# Mutating a minibinder against response regulator rcp1

The binder covers a mostly helical patch on response regulator rcp1 from Rripirellula amarantea, where a hydrophobic center lies between acidic and basic flanks.

Target sequence: MHPEQANLEKPIRCVMLVDDDSTDNFLHTRLLNRSGIVDEILVFEDAEAALDYLRAPVKQVDLICLDINMPRMTGLEFVNEFEGFWDPSQKKPLIVILTTSVEPSAIELTKKVPRLVAAEPKPLRLQLIETISKKYFRSDEIV

Starting minibinder, 94 residues: SEEELIKQFKALLPKVKILLGILEFVIKAKKKAGVLSKKQFKSYMDKYNKYKMVYESLDDILNNNDLKDPKEIVAIAKSLIKELEKLIKEVKAQ

Co-folded model of the target and the binder:
């Protein structure tokens, strides 16, 4: 009746990290791997490459962790571009903005973009991923 | 060679630790000297804390013998050293 953890599936199958800083990506990848909540992690240091992937994804992305301050494309520009091409027939990724300092403009953006569910300071915290997992990625089945 | 990468990684970590100590000292010395605004001090300390977390993760990898990708680990350690040296120089120039 209570199989050991063998029948539990990870609630978030694919997280995309979009951040030009390799040390941030290293920290966040380690945190996500240790959480046991995420199956696979895609890392993009270039925002345009991440958008190109999202236009024709090989894997369905469930959550995007997006740095708002990137040299060639801001996180706002990323969100606007993403919103413009996403096929509404496909399950849309959630977005979390990560920033060194959470500005009021980032908070206001979360109120205007439905799939942008948080704006948080770096580093990414385990409790944020746990909260998102419980709120948006609940599994009703036991394999 | 994987063995050489692991040896290189083990040599890089003590340097990271030393540079973190220098960085913390320089930031706090400049704050005490009155040359950093509250915003500058917070910005530098936030960067220090991030780099300390990277170091602690690298140290944890070594201590748990979790060296799945030694090439990546060496690259991160080298990048961290470069970033720490750059930031130390920047803070000293304030």
């Amino acid at each position: 009746m209570h199989p050991e953890q063998a029948n539990l599936e990870k609630p978030i199958r694919c997280v995309m990290l979009v951040d030009d800083d390799s040390t941030d990506n290293f920290l966040h990848t380690r945190l996500l791997n240790r959480s046991g909540i995420v199956d696979e992690i895609l890392v993009f240091e270039d925002a345009e490459a991440a958008l190109d992937y999202l236009r024709a994804p090989v894997k369905q992305v469930d959550l995007i962790c997006l740095d708002i301050n990137m040299p060639r494309m801001t996180g706002l520009e990323f969100v606007n571009e993403f919103e413009g091409f996403w096929d509404p027939s496909q399950k849309k990724p959630l977005i979390v903005i990560l920033t060194t300092s959470v500005e009021p403009s980032a908070i206001e953006l979360t109120k205007k973009v439905p799939r942008l569910v948080a704006a948080e300071p770096k580093p990414l915290r385990l409790q944020l991923i746990e909260t998102i997992s419980k709120k948006y990625f609940r599994s009703d089945e036991i394999v | 060679s994987e063995e050489e990468l692991i040896k290189q990684f083990k040599a890089l970590l003590p340097k990271v630790k030393i540079l973190l100590g220098i960085l913390e000292f320089v930031i706090k010395a400049k704050k005490k000297a009155g040359v950093l605004s509250k915003k500058q001090f917070k910005s530098y300390m936030d960067k220090y804390n991030k780099y300390k977390m990277v170091y602690e993760s690298l140290d944890d990898i070594l201590n748990n013998n979790d060296l799945k990708d030694p090439k990546e680990i060496v690259a991160i350690a080298k990048s961290l050293i470069k970033e720490l040296e750059k930031l130390i120089k920047e803070v000293k120039a304030q």

The binder's second and third helices surround target F26, and the second also reaches target D21 and D24 on one side and R30 on the other. Each candidate is a mutation of the parent, the best design so far. The structures and binding effects, however plausible, are computed rather than measured.

## D60→E

Binder D60, in helix 2, forms a salt bridge with target R30. Predicted binding for D60→E is level with the parent, which stays. The longer glutamate reaches target R34 as well, without evident benefit.

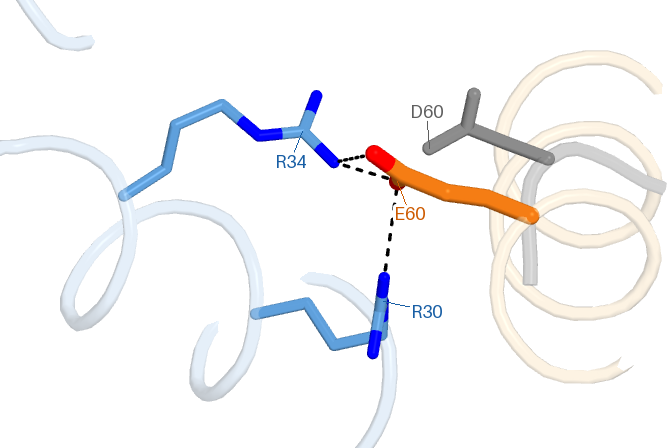
D60→E near target R30 and R34, with the old side chain gray, the new one orange and target residues blue. Here and below, any dashes link polar atoms that lie close in one sampled model; the description keeps to bonds found in a majority of the models.

## E72→Y

Binder E72, in helix 3, has no lasting contact with the target. The prediction for E72→Y is favorable. Tyrosine rests against target F26, probably burying more of that hydrophobic ring. This candidate becomes the parent.

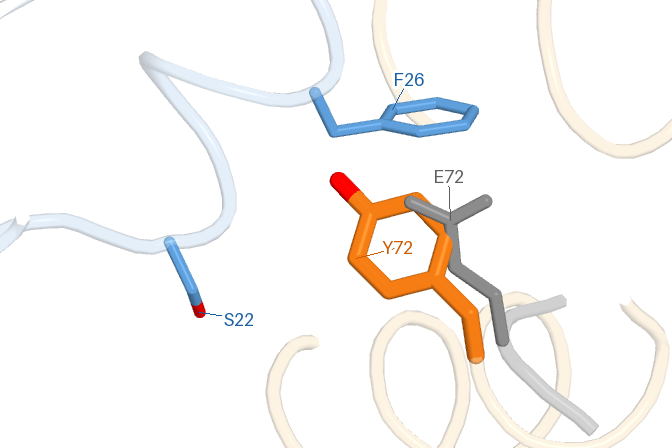
E72→Y with target S22 and F26.

## D60→E alongside Y72

In this parent, binder D60 pairs with target R30 and R34. Against it, D60→E ties on predicted affinity and is set aside. Glutamate keeps the same partners, suggesting that either acid is long enough.

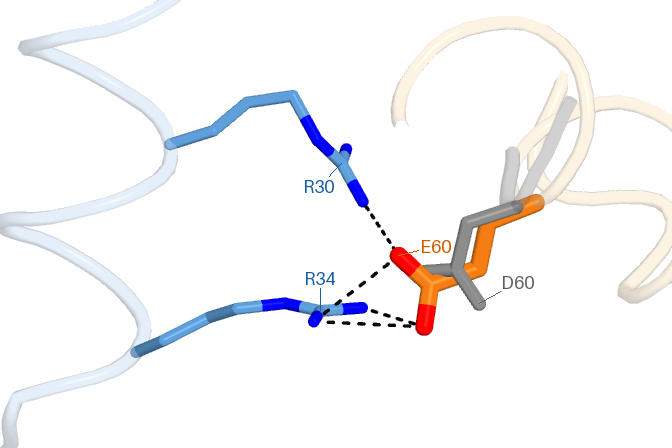
D60→E with target R30 and R34.

## Y72→F

Binder Y72 lies against target F26. Applied to this parent, Y72→F yields a much looser predicted binder, so tyrosine stays. Phenylalanine lacks only the hydroxyl and still meets F26, leaving the loss unexplained by the contacts.

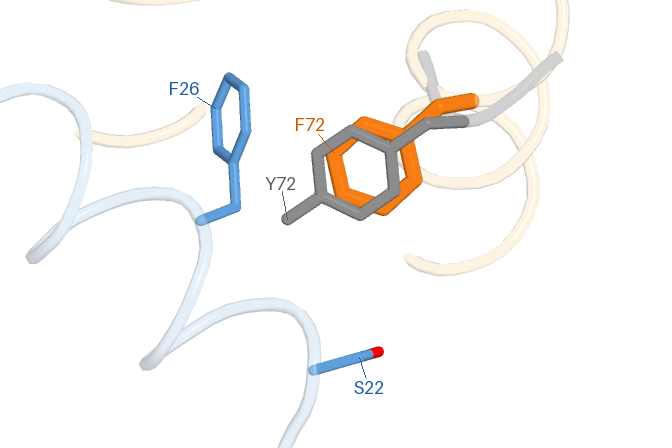
Y72→F with target S22 and F26.

## D60→R

Binder D60 bridges to target R30 and R34. The D60→R mutation reduces predicted affinity and is discarded. Arginine finds no steady partner, and its positive charge is probably repelled by the target's arginines.

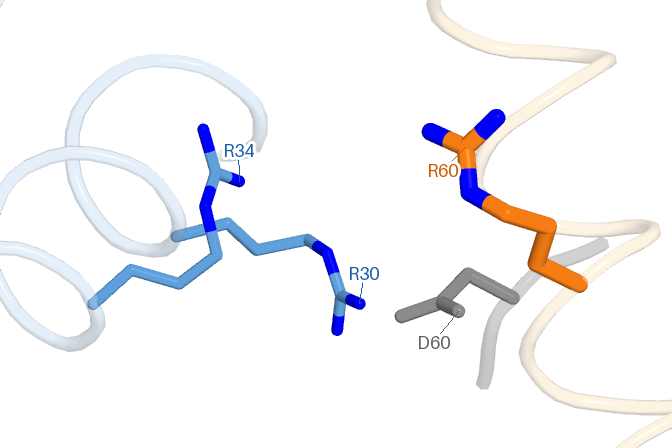
D60→R with target R30 and R34.

## M53→L

Binder M53, in helix 2, touches target L27 and P123. The computed verdict on M53→L is neutral for binding, and methionine stays. Leucine keeps only L27, which suggests that this position's contact with P123 is dispensable.

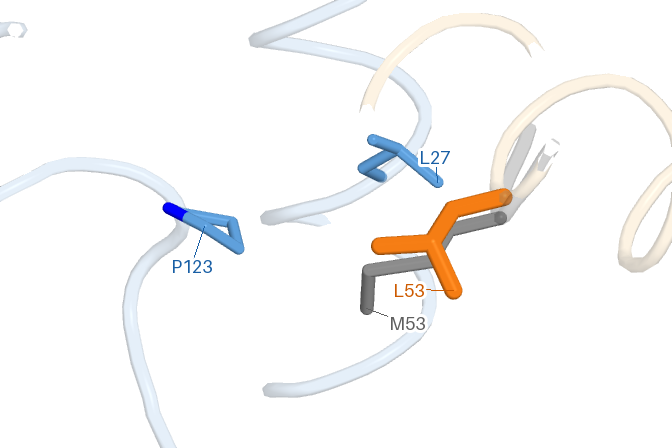
M53→L with target L27 and P123.

## D66→E

Binder D66 makes a salt bridge from a loop to target R30. When binding is modelled for D66→E, the result is parity, leaving the parent in place. The bridge persists, so the added length seems unimportant.

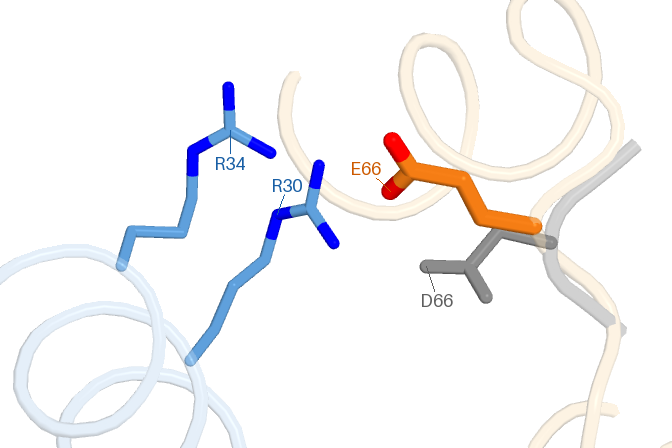
D66→E with target R30 and R34.

## K50→N

Binder K50, in helix 2, forms salt bridges with target D21 and D24. K50→N has no clear effect on predicted binding and is not kept. Asparagine hydrogen-bonds to D24 while binder V54 gains contact with target T23, perhaps offsetting the lost charge pairing.

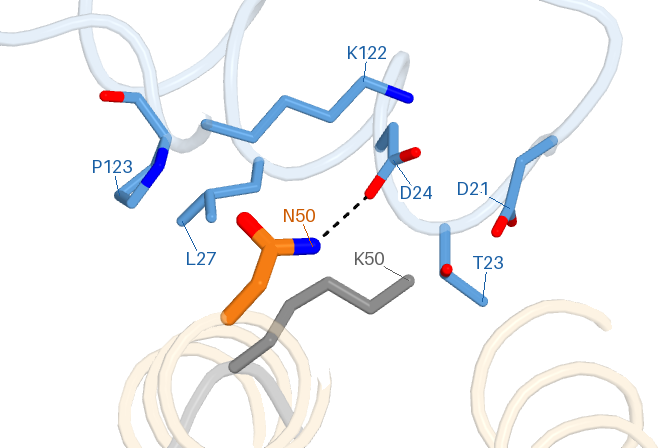
K50→N with target D21, T23, D24, L27, K122 and P123.

## S57→E

Binder S57, in helix 2, touches target F26. Against the parent, S57→E wins on predicted affinity. Glutamate lies along target F26 and R30 and forms salt bridges with R30 and R34. It likely suits this boundary because its methylenes cover the hydrophobic edge while its carboxylate meets the basic flank. The mutation is carried forward.

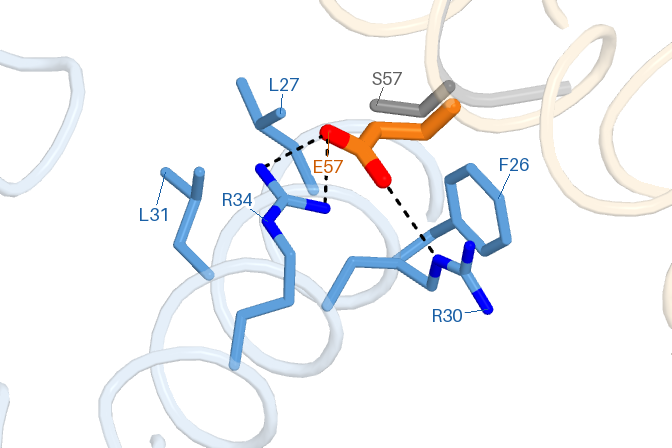
S57→E with target F26, L27, R30, L31 and R34.

## E83→Q

Binder E83, in helix 3, has no consistent partner on the target. E83→Q yields a binder predicted to hold more tightly. Glutamine hydrogen-bonds to target D21 and T23. The amide plausibly helps by removing a negative charge near D21 and supplying a hydrogen-bond donor at nearly the same size. Q83 joins Y72 and E57 in the parent.

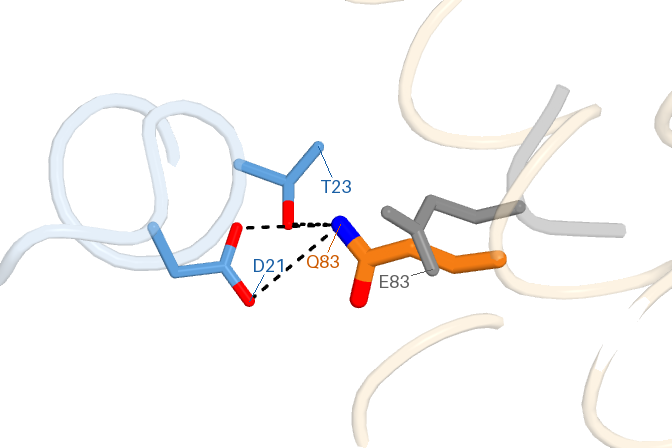
E83→Q with target D21 and T23.

## K50→R

Binder K50 now rests against target D24 and P123, with a salt bridge to D24. K50→R is neutral for predicted affinity, so lysine stays. Arginine keeps the bridge and touches target K122 and P123, apparently an even exchange.

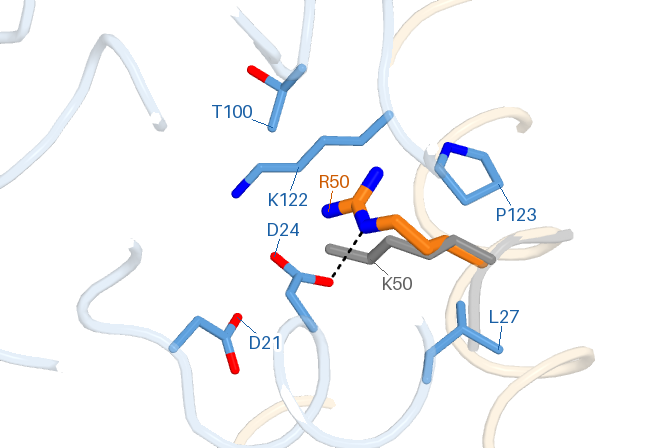
K50→R with target D21, D24, L27, T100, K122 and P123.

## Y72→F alongside E57 and Q83

Binder Y72 still sits against target F26. This time the computed verdict on Y72→F is neutral for binding, and the parent is unchanged. Phenylalanine keeps the F26 contact, and binder I76 gains one with target T23. The contrast with the earlier large loss suggests that a mutation's cost can depend on the surrounding sequence.

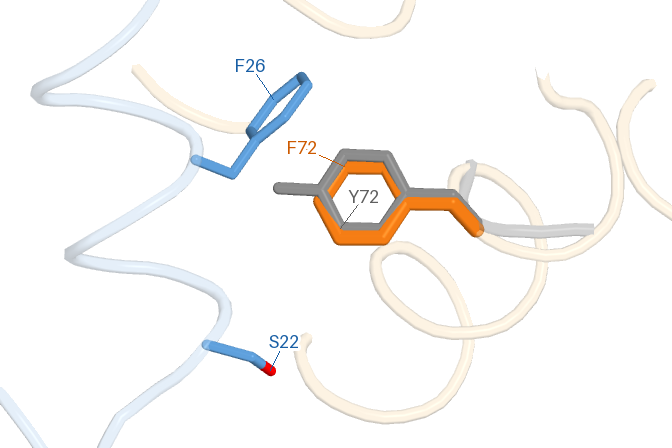
Y72→F with target S22 and F26.

## V54→F

Binder V54, in helix 2, nestles among target T23, F26 and L27. Modelled binding for V54→F shows a large loss, and valine stays.

Phenylalanine touches the same residues, but its neighbors' contacts shift. Binder M53 gains target L31, and binder I76 trades target S22 for T23. Binder K50 stops packing against target D24, and binder Q83 loses its hydrogen bond to target D21. The ring is probably too bulky for this central position.

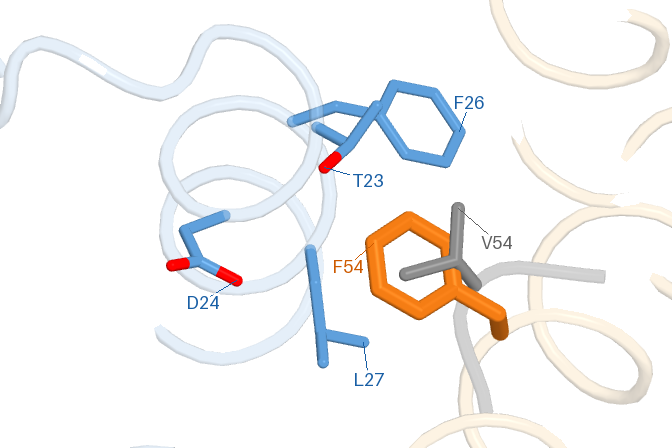
V54→F with target T23, D24, F26 and L27.

## S79→R

Binder S79, in helix 3, only grazes target S22 and T23. S79→R has little effect on predicted binding and is set aside. Arginine forms a salt bridge with target D21, and both it and binder Q83 pack against T23. The contacts do not explain why these additions bring no gain.

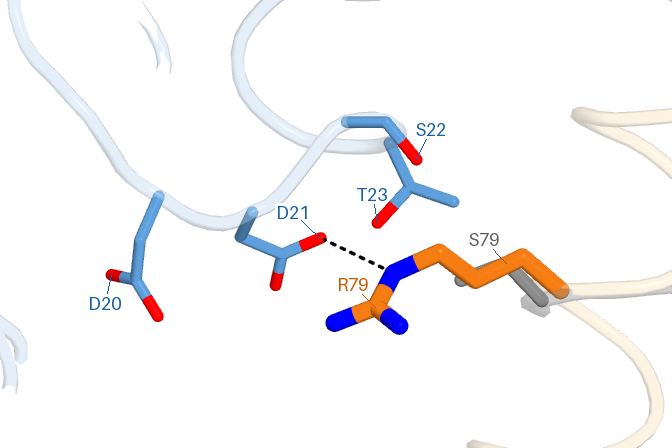
S79→R with target D20, D21, S22 and T23.

## I61→L

Binder I61, in helix 2, leans on target F26 and R30. I61→L ties with the parent on predicted affinity and is not adopted. Leucine keeps those contacts, while binder D66 loses its salt bridge to R30, hinting that this bridge contributes little.

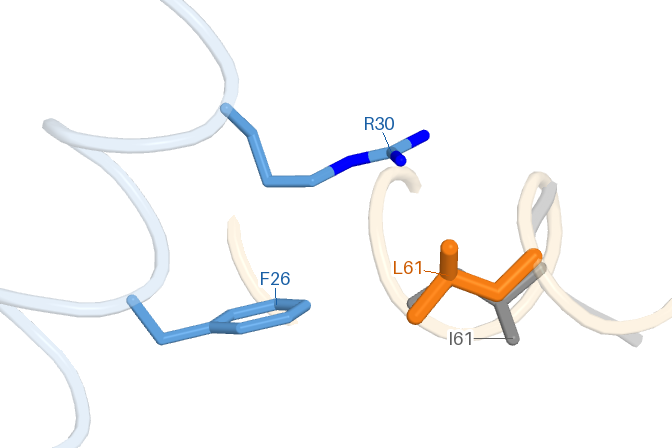
I61→L with target F26 and R30.

## E57→L

Binder E57 lies along target F26 and R30 and pairs its charge with R30 and R34. E57→L yields a far looser predicted binder and is discarded.

Leucine touches target F26, L27 and R30 but cannot form salt bridges. Binder D60 also loses its bridge to R30, and binder M53 and V54 part from target P123 and T23, respectively. Hydrophobic contact apparently cannot replace the acid here.

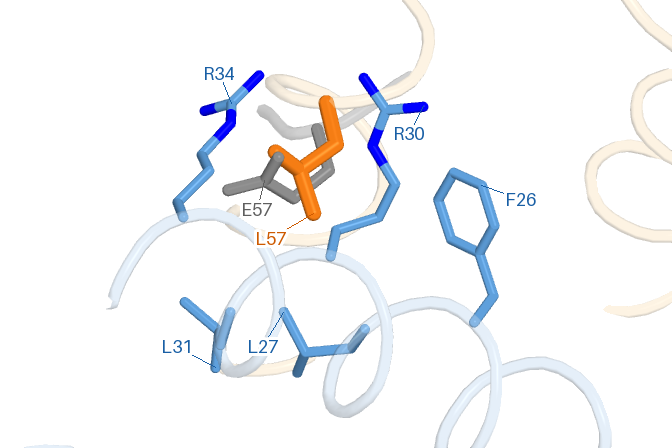
E57→L with target F26, L27, R30, L31 and R34.

## I61→M

Binder I61 contacts target F26 and R30. The I61→M mutation is neutral for predicted affinity, and isoleucine stays. Methionine covers the same residues, as leucine does, so this position seems tolerant of hydrophobic side chains of similar size.

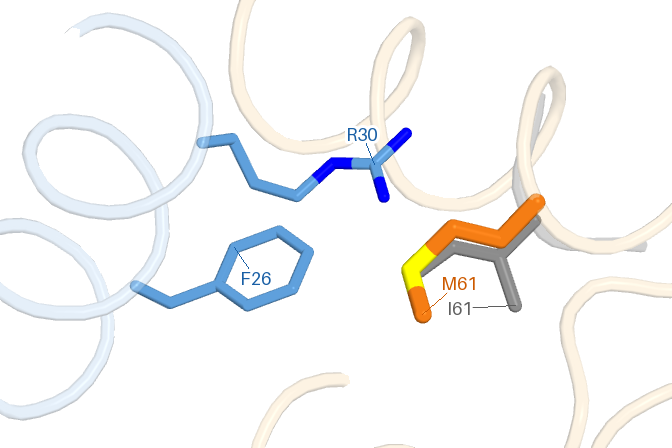
I61→M with target F26 and R30.

## E72→Y, S57→E and E83→Q together

The best design carries these three mutations. It is predicted to bind far better than the starting design, and its interface is modelled with confidence.

Final sequence: SEEELIKQFKALLPKVKILLGILEFVIKAKKKAGVLSKKQFKSYMDKYNKYKMVYEELDDILNNNDLKDPKYIVAIAKSLIKQLEKLIKEVKAQ

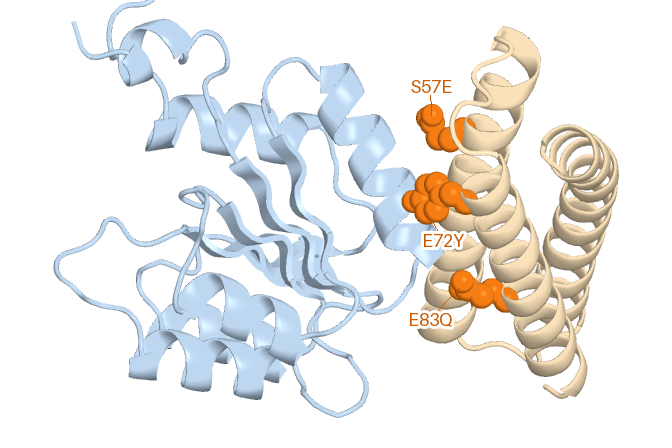
The whole final complex, with the target pale blue, the binder pale orange and the mutated side chains as orange spheres.

## What this target wants from a binder

The predictions favor a hydrophobic cradle for target F26, built from binder V54, L58, I61, Y72 and I76, with binder M53 covering target L27. Position 54 favors compact valine over phenylalanine, whereas 53 and 61 accept similar hydrophobic replacements. At 72, tyrosine is the safer aromatic, since phenylalanine matches it in only one of the two parents tried.

Facing target R30 and R34, the predictions favor acids: glutamate at binder position 57, and either aspartate or glutamate at 60 and 66. Near target D21 and T23, they favor a neutral amide over an acid at binder position 83. Binder position 50 can engage target D24 through lysine, arginine or asparagine.

The changes to avoid, by these predictions, are a bulky ring at 54, a positive charge at 60 and leucine in place of the acid at 57. An added salt bridge alone, as at binder position 79, does not ensure tighter predicted binding.